# Reading a nanobody interface on a rubrerythrin domain

The nanobody in this series covers a largely helical surface, a mixture of hydrophobic, polar and charged side chains, on a rubrerythrin diiron-binding domain-containing protein from Eubacteriales.

Target sequence: MDNKKGLVITNRDRVLRAWQNSTELVRDYQAYAHEIDDKELASLFAQYAEDEAFHASKLLELLL

Starting nanobody sequence: QLQLVESGGGLVQAGGSMRLSCAASGTLIILAMGWHRQAPGKQRELVAKIVAGSITYDDSVKGRFTISRDNTKNTVYLQMNSLKVEDTAVYYCAAIAAIPRLEFYWGQGTQVTVSS

The predicted pose of the binder on its target:
């Protein structure tokens, strides 16, 4: 554990982590949009789900 | 869960055209869709994909094949023109969904056979 390593956090590692987080947010925002009674708040989360899905798609493009 | 169903394959003459369709169903949001193919004795290879509106084609099909996507129906199409015997393969629809795992969902495949 305390040994020297040549491991470096790469830009691909950063993109992959961001992508994973973004996909989790898409799922959460969609769930909130379907379950919340407040129409304005539900609409906000529906929009945020779409925005976050676009971010996830752009990040995915870099991973492929 | 995400299910992909291909349609439109079959037998066609060399020089002919064919259109493949793939419908996705399920509750997952789809981030990318595309087509791969596998000829007998060969590995499955990318034909075309759409990711965030960006389209990529394998060099062997550029100018002959066109991929398009109808996001309102989660459907992807592959228009194949100027078909060659070398295009004979099983064509698979592929998708990547908004889950924190980088893995492909695959259809069952549809056979395209190009006769000389």
């Amino acid at each position: 554990m305390d040994n020297k390593k040549g491991l470096v956090i790469t830009n691909r590692d950063r993109v992959l982590r961001a992508w994973q987080n973004s996909t989790e947010l898409v799922r959460d925002y969609q769930a909130y949009a379907h379950e919340i009674d407040d129409k304005e708040l539900a609409s906000l989360f529906a929009q945020y789900a779409e925005d976050e899905a676009f971010h996830a798609s752009k990040l995915l493009e870099l991973l492929l | 869960q995400l299910q992909l169903v291909e349609s439109g394959g079959g037998l066609v003459q060399a020089g002919g055209s064919m259109r493949l369709s793939c419908a996705a169903s399920g509750t997952l949001i789809i981030l990318a869709m595309g087509w791969h193919r596998q000829a007998p004795g060969k590995q499955r290879e990318l034909v075309a994909k759409i990711v965030a509106g960006s389209i990529t084609y394998d060099d062997s099909v550029k100018g002959r094949f066109t991929i398009s996507r109808d996001n309102t129906k989660n459907t992807v199409y592959l228009q194949m023109n100027s078909l060659k015997v070398e295009d004979t393969a099983v064509y698979y629809c592929a998708a990547i969904a908004a889950i924190p795992r980088l893995e492909f969902y695959w259809g069952q495949g549809t056979q395209v056979t190009v006769s000389s």

Numbering is sequential along each chain and follows no antibody scheme. All structures and outcomes here are computed predictions, not measurements. Every mutation is in the binder, whose recognition loops are CDR1, CDR2 and CDR3. Each mutant is built from, and compared with, the best design so far, called the incumbent.

## p.Ile96Leu/p.Ile99Val

Q: What happens when two CDR3 isoleucines become close aliphatic relatives?

A: The mutant underperforms badly in silico. In the starting design, Ile96 rests against target Leu60 and Leu64, while Ile99 makes a backbone hydrogen bond to target Thr23. The mutant cannot be placed reliably. Side-chain shape may matter here, but neither mutation can be blamed alone.

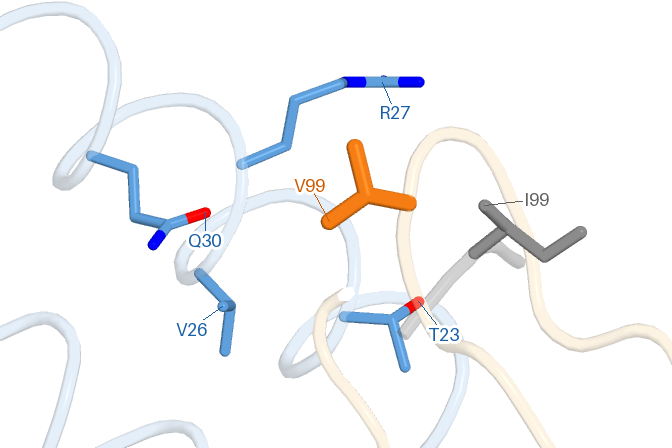
Close-up of p.Ile99Val laid onto the earlier pose, with the old side chain gray, the new one orange, and target Thr23, Val26, Arg27 and Gln30 blue. These views use one predicted model apiece and draw its polar contacts as dashes; the text goes by what most predictions agree on, which may be fewer bonds.

## p.Leu31Gln

Q: How does a polar amide fare in place of this CDR1 leucine?

A: The modelled interaction gets weaker. Leu31 nestles against target Trp19, Ala56 and Leu60, with a backbone hydrogen bond to Ser57. Glutamine yields no dependable pose, plausibly because this hydrophobic patch offers its amide little in exchange for lost water.

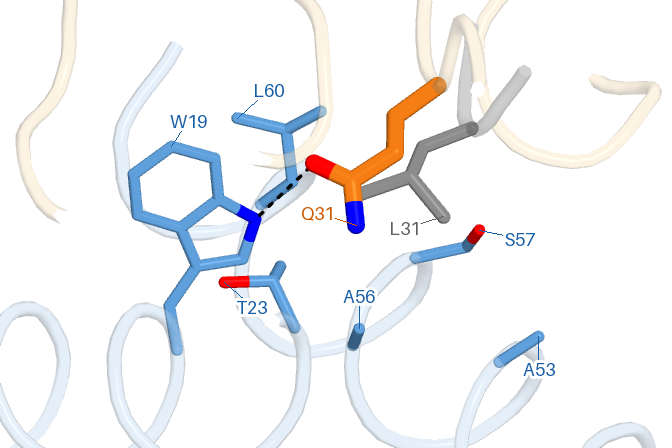
The p.Leu31Gln site with target Trp19, Ala56, Ser57 and Leu60.

## p.Val51Tyr

Q: What does an aromatic ring do at this CDR2 position?

A: The mutant underperforms by a wide margin in silico. Val51 lies against target Leu60 and Glu61, whereas the tyrosine version has no trustworthy placement. The ring may be too large for a site so near the helix.

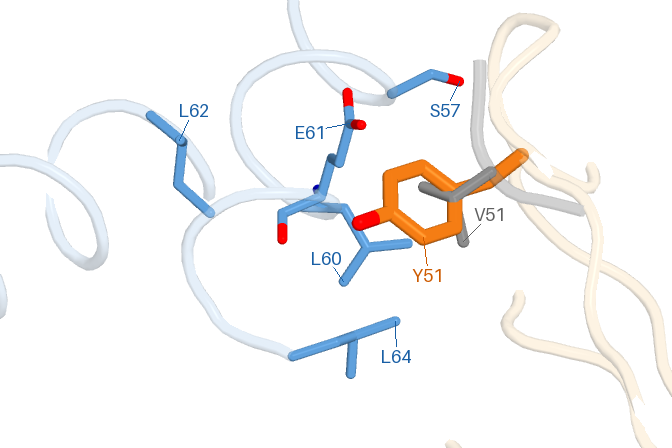
The p.Val51Tyr mutation overlaid on the earlier pose, near target Ser57, Leu60 and Glu61.

## p.Ala32Tyr/p.Pro100Gly

Q: What follows from adding a ring in CDR1 and removing a proline from CDR3?

A: The modelled interaction gets much stronger, and this mutant becomes the incumbent. Ala32 only grazes target Leu60, while Tyr32 reaches target Leu64. Pro100 leans on target Gln20 and Glu24, while Gly100 makes a backbone hydrogen bond to target Thr23.

Elsewhere, binder Ala98 gains a backbone hydrogen bond to target Arg27, Val51 trades target Leu60 for Ser57, and Ile96 trades target Leu64 for Trp19. Tyrosine may cover more hydrophobic surface as glycine lets the loop resettle, but their contributions cannot be separated.

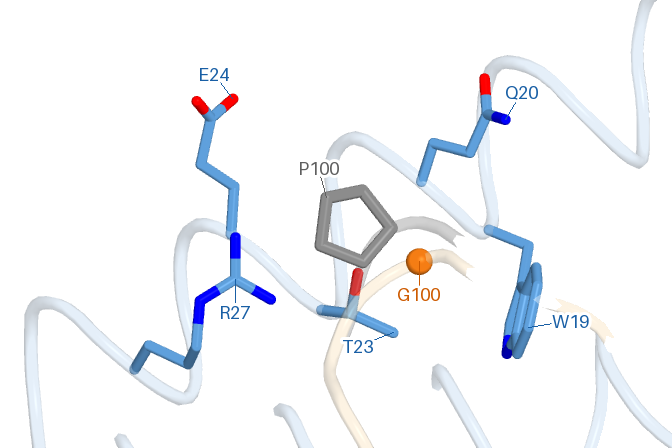
The p.Pro100Gly site with target Gln20, Thr23, Glu24 and Arg27.

## p.Gly100Ser/p.Arg101Gly

Q: What if serine takes position 100 and glycine moves one step along CDR3?

A: The mutant falls far behind in silico. Gly100 hydrogen-bonds through its backbone to target Thr23, and Arg101 merely brushes target Trp19. With both replaced, the pose is uncertain. An altered loop conformation is a plausible cause, since little direct side-chain contact is at stake.

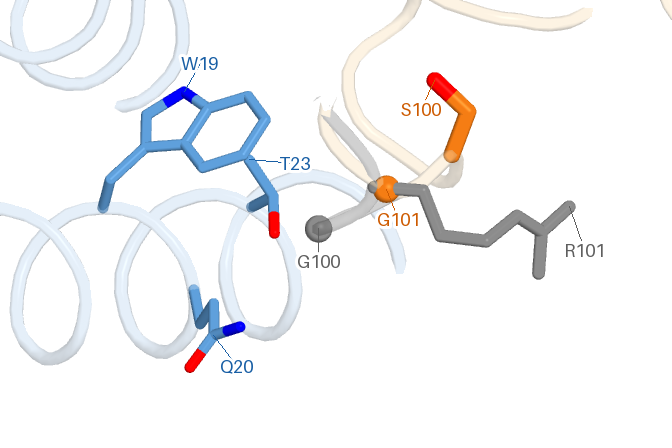
The p.Gly100Ser/p.Arg101Gly pair superimposed on the earlier pose, beside target Trp19, Gln20 and Thr23.

## p.Leu31Thr/p.Ile96Leu

Q: How do threonine in CDR1 and leucine in CDR3 fare together?

A: The modelled interaction gets much weaker. Leu31 contacts target Trp19, Ala53, Ala56 and Leu60, and Ile96 shares the same tryptophan and leucine. No convincing complex emerges for the mutant. A shorter, polar threonine and a differently branched leucine could each loosen this cluster.

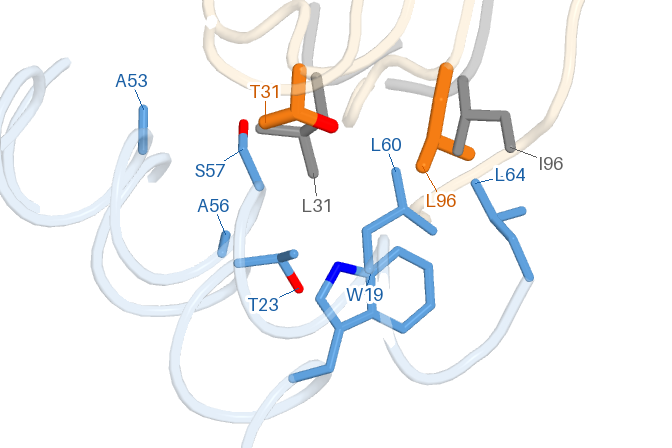
The p.Leu31Thr/p.Ile96Leu pair laid onto the earlier pose, with target Trp19, Ala53, Ala56 and Leu60.

## p.Tyr32Trp/p.Ala97Tyr

Q: What is the effect of more aromatic bulk in both CDR1 and CDR3?

A: The mutant outperforms the incumbent in silico, and both mutations carry forward. Trp32 lies against target Leu60, whereas Tyr32 meets target Leu64. Position 97 only skims target Trp19 before and after.

Binder Thr27 and Leu31 gain backbone hydrogen bonds to target Gln30 and Ser57 respectively, and binder Lys49 gains a salt bridge to target Glu61. Ala52 loses target Ser57, and Ile96 loses target Trp19. The indole suits a leucine surface, but the benefit may come from a broader reseating that either mutation could cause.

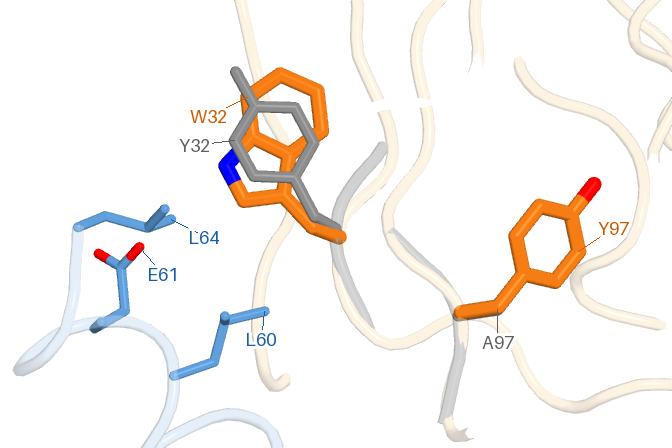
The p.Tyr32Trp/p.Ala97Tyr pair with target Leu60, Glu61 and Leu64.

## p.Ala52His/p.Ile99His

Q: How does the interface respond to histidines in CDR2 and CDR3?

A: The modelled interaction weakens sharply. Ala52 touches target Phe54 and Lys58, but His52 keeps only the phenylalanine. Ile99 has marginal contact with target Thr23 and Arg27. His99 makes a backbone hydrogen bond to that arginine, which binder Leu28 now also contacts. These changes do not readily explain so large a decline.

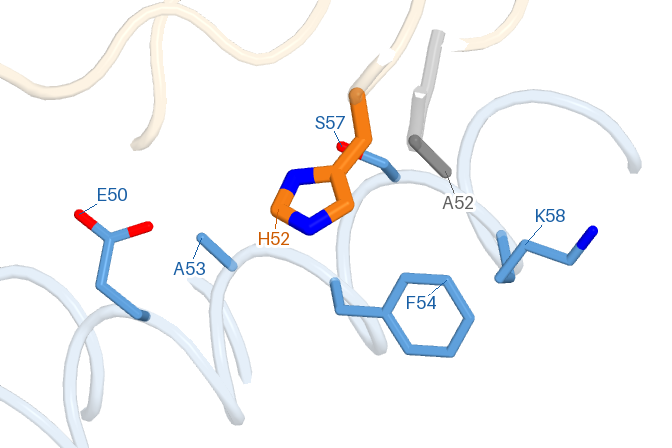
The p.Ala52His site with target Phe54, Ser57 and Lys58.

## p.Tyr97Trp

Q: What happens when this CDR3 tyrosine becomes tryptophan?

A: The mutant outperforms in silico and takes over as incumbent. Tyr97 hardly reaches target Trp19, and Trp97 has no consistent target contact. Binder Ile29, however, gains a backbone hydrogen bond to target Gln30 and packing against target Ala49 and Ala53. The effect appears indirect, perhaps through how the loops support one another.

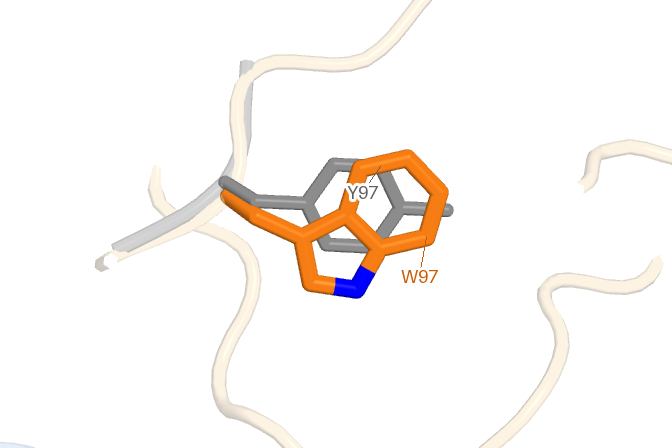
The p.Tyr97Trp site, with no target residue near enough to draw.

## p.Val51Thr/p.Ala52Trp

Q: What do a hydroxyl and an indole do side by side in CDR2?

A: The mutant underperforms in silico. Val51 sits against target Ser57 and Glu61, while Thr51 hydrogen-bonds to that glutamate, as binder Ser54 now does too. Trp52 spreads over target Glu50, Ala53, Phe54 and Ser57, but lacks alanine's contact with Lys58. The cost of burying polar groups or accommodating the ring may outweigh the additions.

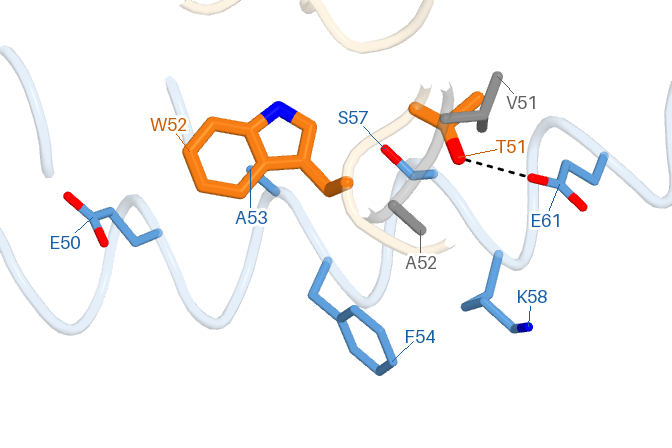
The p.Val51Thr/p.Ala52Trp pair with target Glu50, Phe54, Ser57, Lys58 and Glu61.

## p.Leu102Phe

Q: How does phenylalanine compare with leucine at this CDR3 position?

A: The modelled interaction becomes far weaker. Leu102 contacts target Trp19 and Leu63, and Phe102 keeps both while adding target Leu60 and Leu64. The contacts alone do not account for the result, though the rigid ring may fit less comfortably. A wider footprint need not mean a better design.

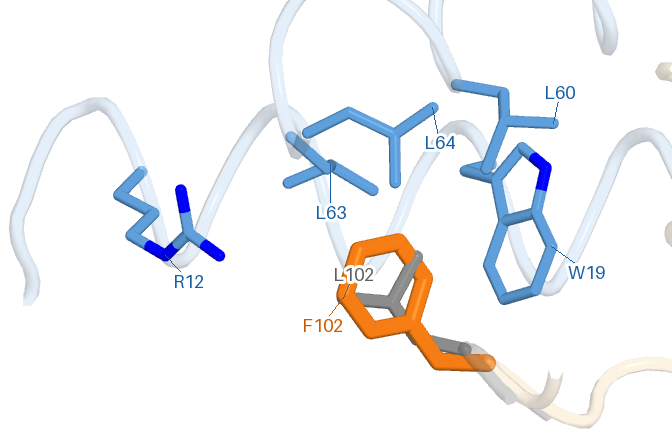
The p.Leu102Phe site with target Trp19, Leu60, Leu63 and Leu64.

## p.Trp32Ile/p.Gly100Ser

Q: What comes of pairing isoleucine in CDR1 with serine in CDR3?

A: The mutant underperforms heavily in silico. Trp32 covers target Leu60 and Gly100 makes its backbone hydrogen bond to target Thr23, but their replacements give no reliable pose. Serine at 100 again accompanies a steep decline, suggesting a preference for glycine, although losing the indole could also be responsible.

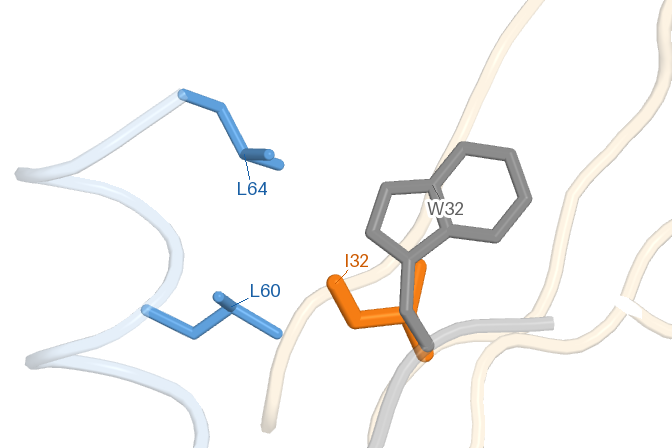
The p.Trp32Ile site with target Leu60 and Leu64.

## p.Ile96Thr/p.Arg101Phe

Q: What if one CDR3 position turns polar and another turns aromatic?

A: The modelled interaction gets much weaker. Ile96 lies against target Leu60 and Leu64, and Arg101 just grazes target Trp19. The mutant's placement is unresolved. Threonine probably matches the leucines poorly, but the phenylalanine's share in the outcome is unknown.

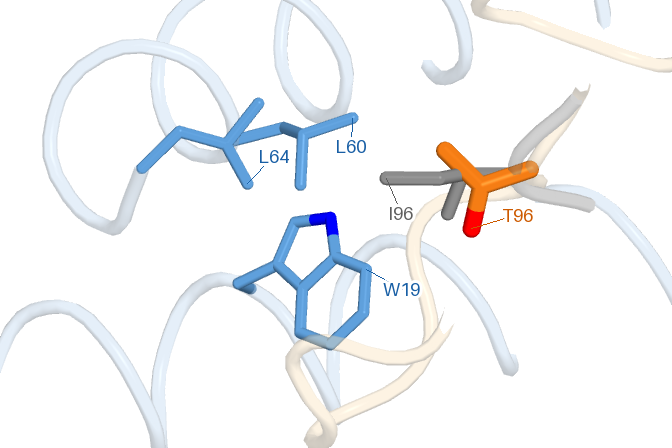
The p.Ile96Thr mutation overlaid on the earlier pose, near target Trp19, Leu60 and Leu64.

## p.Ile96Met

Q: How does an unbranched hydrophobic side chain fare at position 96 of CDR3?

A: It underperforms in silico. Met96 keeps isoleucine's contact with target Leu60 but exchanges Leu64 for Trp19, and binder Leu31 loses target Leu60. This isolated mutation suggests that isoleucine's shape matters as well as its hydrophobicity.

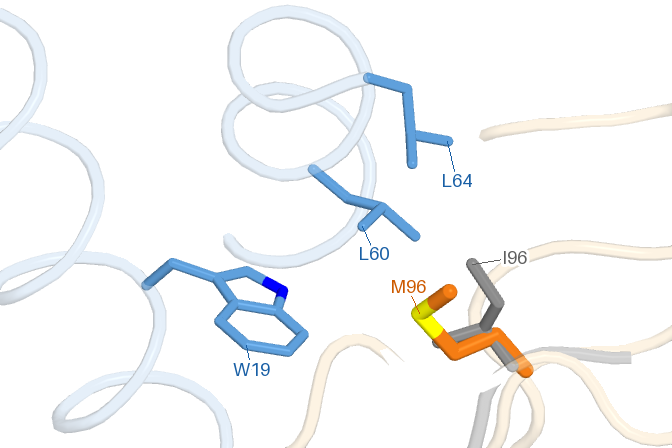
The p.Ile96Met site with target Trp19, Leu60 and Leu64.

## p.Val51Arg/p.Ala52Lys

Q: What is the effect of adjacent positive charges in CDR2?

A: The modelled interaction weakens greatly. Val51 meets target Ser57 and Glu61, and Ala52 meets target Phe54 and Lys58. The charged mutant has no credible pose. Arginine could in principle pair with the glutamate, but crowding or repulsion from the target's lysine may dominate.

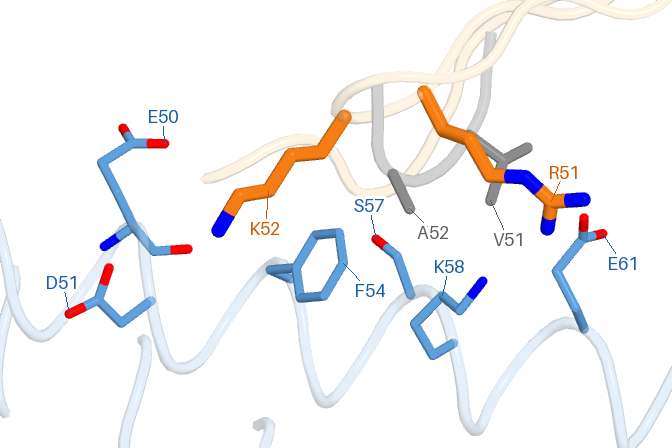
The p.Val51Arg/p.Ala52Lys pair superimposed on the earlier pose, with target Phe54, Ser57, Lys58 and Glu61.

## p.Val51Leu

Q: What does one extra carbon do at this CDR2 position?

A: The mutant underperforms the incumbent in silico. Leu51 retains target Ser57 and Glu61 and adds Leu60. Meanwhile, binder Trp32 loses that leucine, Lys49 loses its salt bridge to target Glu61, and Ala52 swaps target Phe54 for Ser57. The longer side chain seems to gain contact at its neighbours' expense.

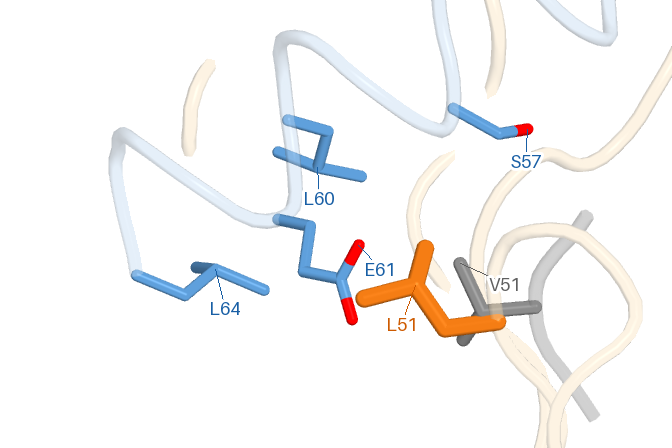
The p.Val51Leu site with target Ser57, Leu60 and Glu61.

## p.Leu31Trp

Q: How does a large aromatic side chain fare at position 31 of CDR1?

A: The modelled interaction gets far weaker. Leu31 fits among target Trp19, Ala53, Ala56 and Leu60, with a backbone hydrogen bond to Ser57. Tryptophan leaves the pose in doubt, probably because it exceeds the space beside the target's alanines.

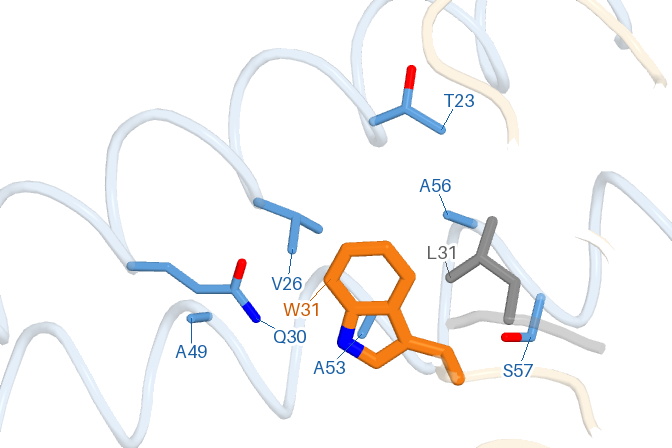
The p.Leu31Trp site with target Thr23, Val26, Ala53, Ala56 and Ser57.

## p.Leu31Glu/p.Ile99Val

Q: What follows from an acid in CDR1 and a shorter side chain in CDR3?

A: The mutant underperforms severely in silico and cannot be positioned with confidence. Leu31 occupies the hydrophobic patch around target Trp19 and Leu60, whereas Ile99 only brushes target Thr23 and Arg27. Burying a charge is the likelier problem, in line with the glutamine result, though the mutations are not separated here.

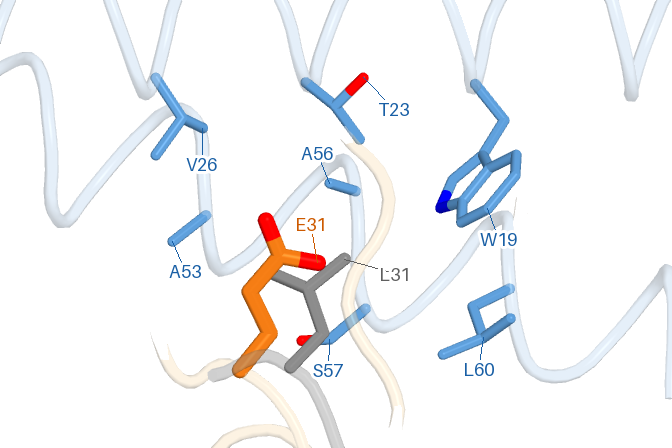
The p.Leu31Glu mutation laid onto the earlier pose, with target Trp19, Ala53, Ala56 and Leu60.

## What this target wants from a binder

The best design of the series carries p.Ala32Trp/p.Ala97Trp/p.Pro100Gly. It far outperforms the start in silico, and its interface is predicted with confidence.

Final sequence: QLQLVESGGGLVQAGGSMRLSCAASGTLIILWMGWHRQAPGKQRELVAKIVAGSITYDDSVKGRFTISRDNTKNTVYLQMNSLKVEDTAVYYCAAIWAIGRLEFYWGQGTQVTVSS

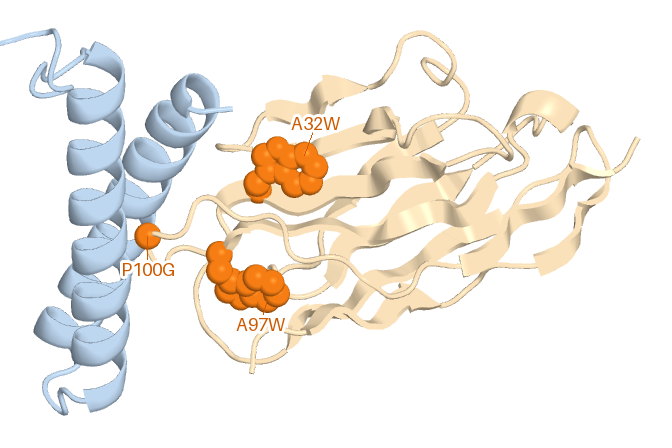
The whole final complex, with the target pale blue, the binder pale orange and side chains that differ from the start as orange spheres.

The predictions favor closely fitted hydrophobic side chains over target Trp19, Ala53, Ala56, Leu60, Leu63 and Leu64. Binder Leu31, Ile96 and Leu102 supply branched aliphatic groups there, joined by aromatic Trp32 and Phe104. In CDR2, they favor compact Val51 and Ala52 against target Phe54, Ser57, Lys58 and Glu61.

Around this core, modelled backbone hydrogen bonds link binder Thr27 and Ile29 to target Gln30, Leu31 to target Ser57, Ala98 to target Arg27, and Gly100 to target Thr23. Binder Lys49 and framework Lys73 form salt bridges with target Glu61 and Glu50 respectively. Tryptophan is favored at 97, apparently indirectly, and glycine at 100, although that position never changes alone.

The predictions disfavor polar, charged or oversized residues at binder position 31, larger side chains at 51, methionine at 96 and phenylalanine at 102. Paired mutations also caution against bulk at 52, leucine or threonine at 96, and serine at 100. On this surface, added contact is no guarantee of stronger predicted binding, so each side chain is best judged together with its neighbours.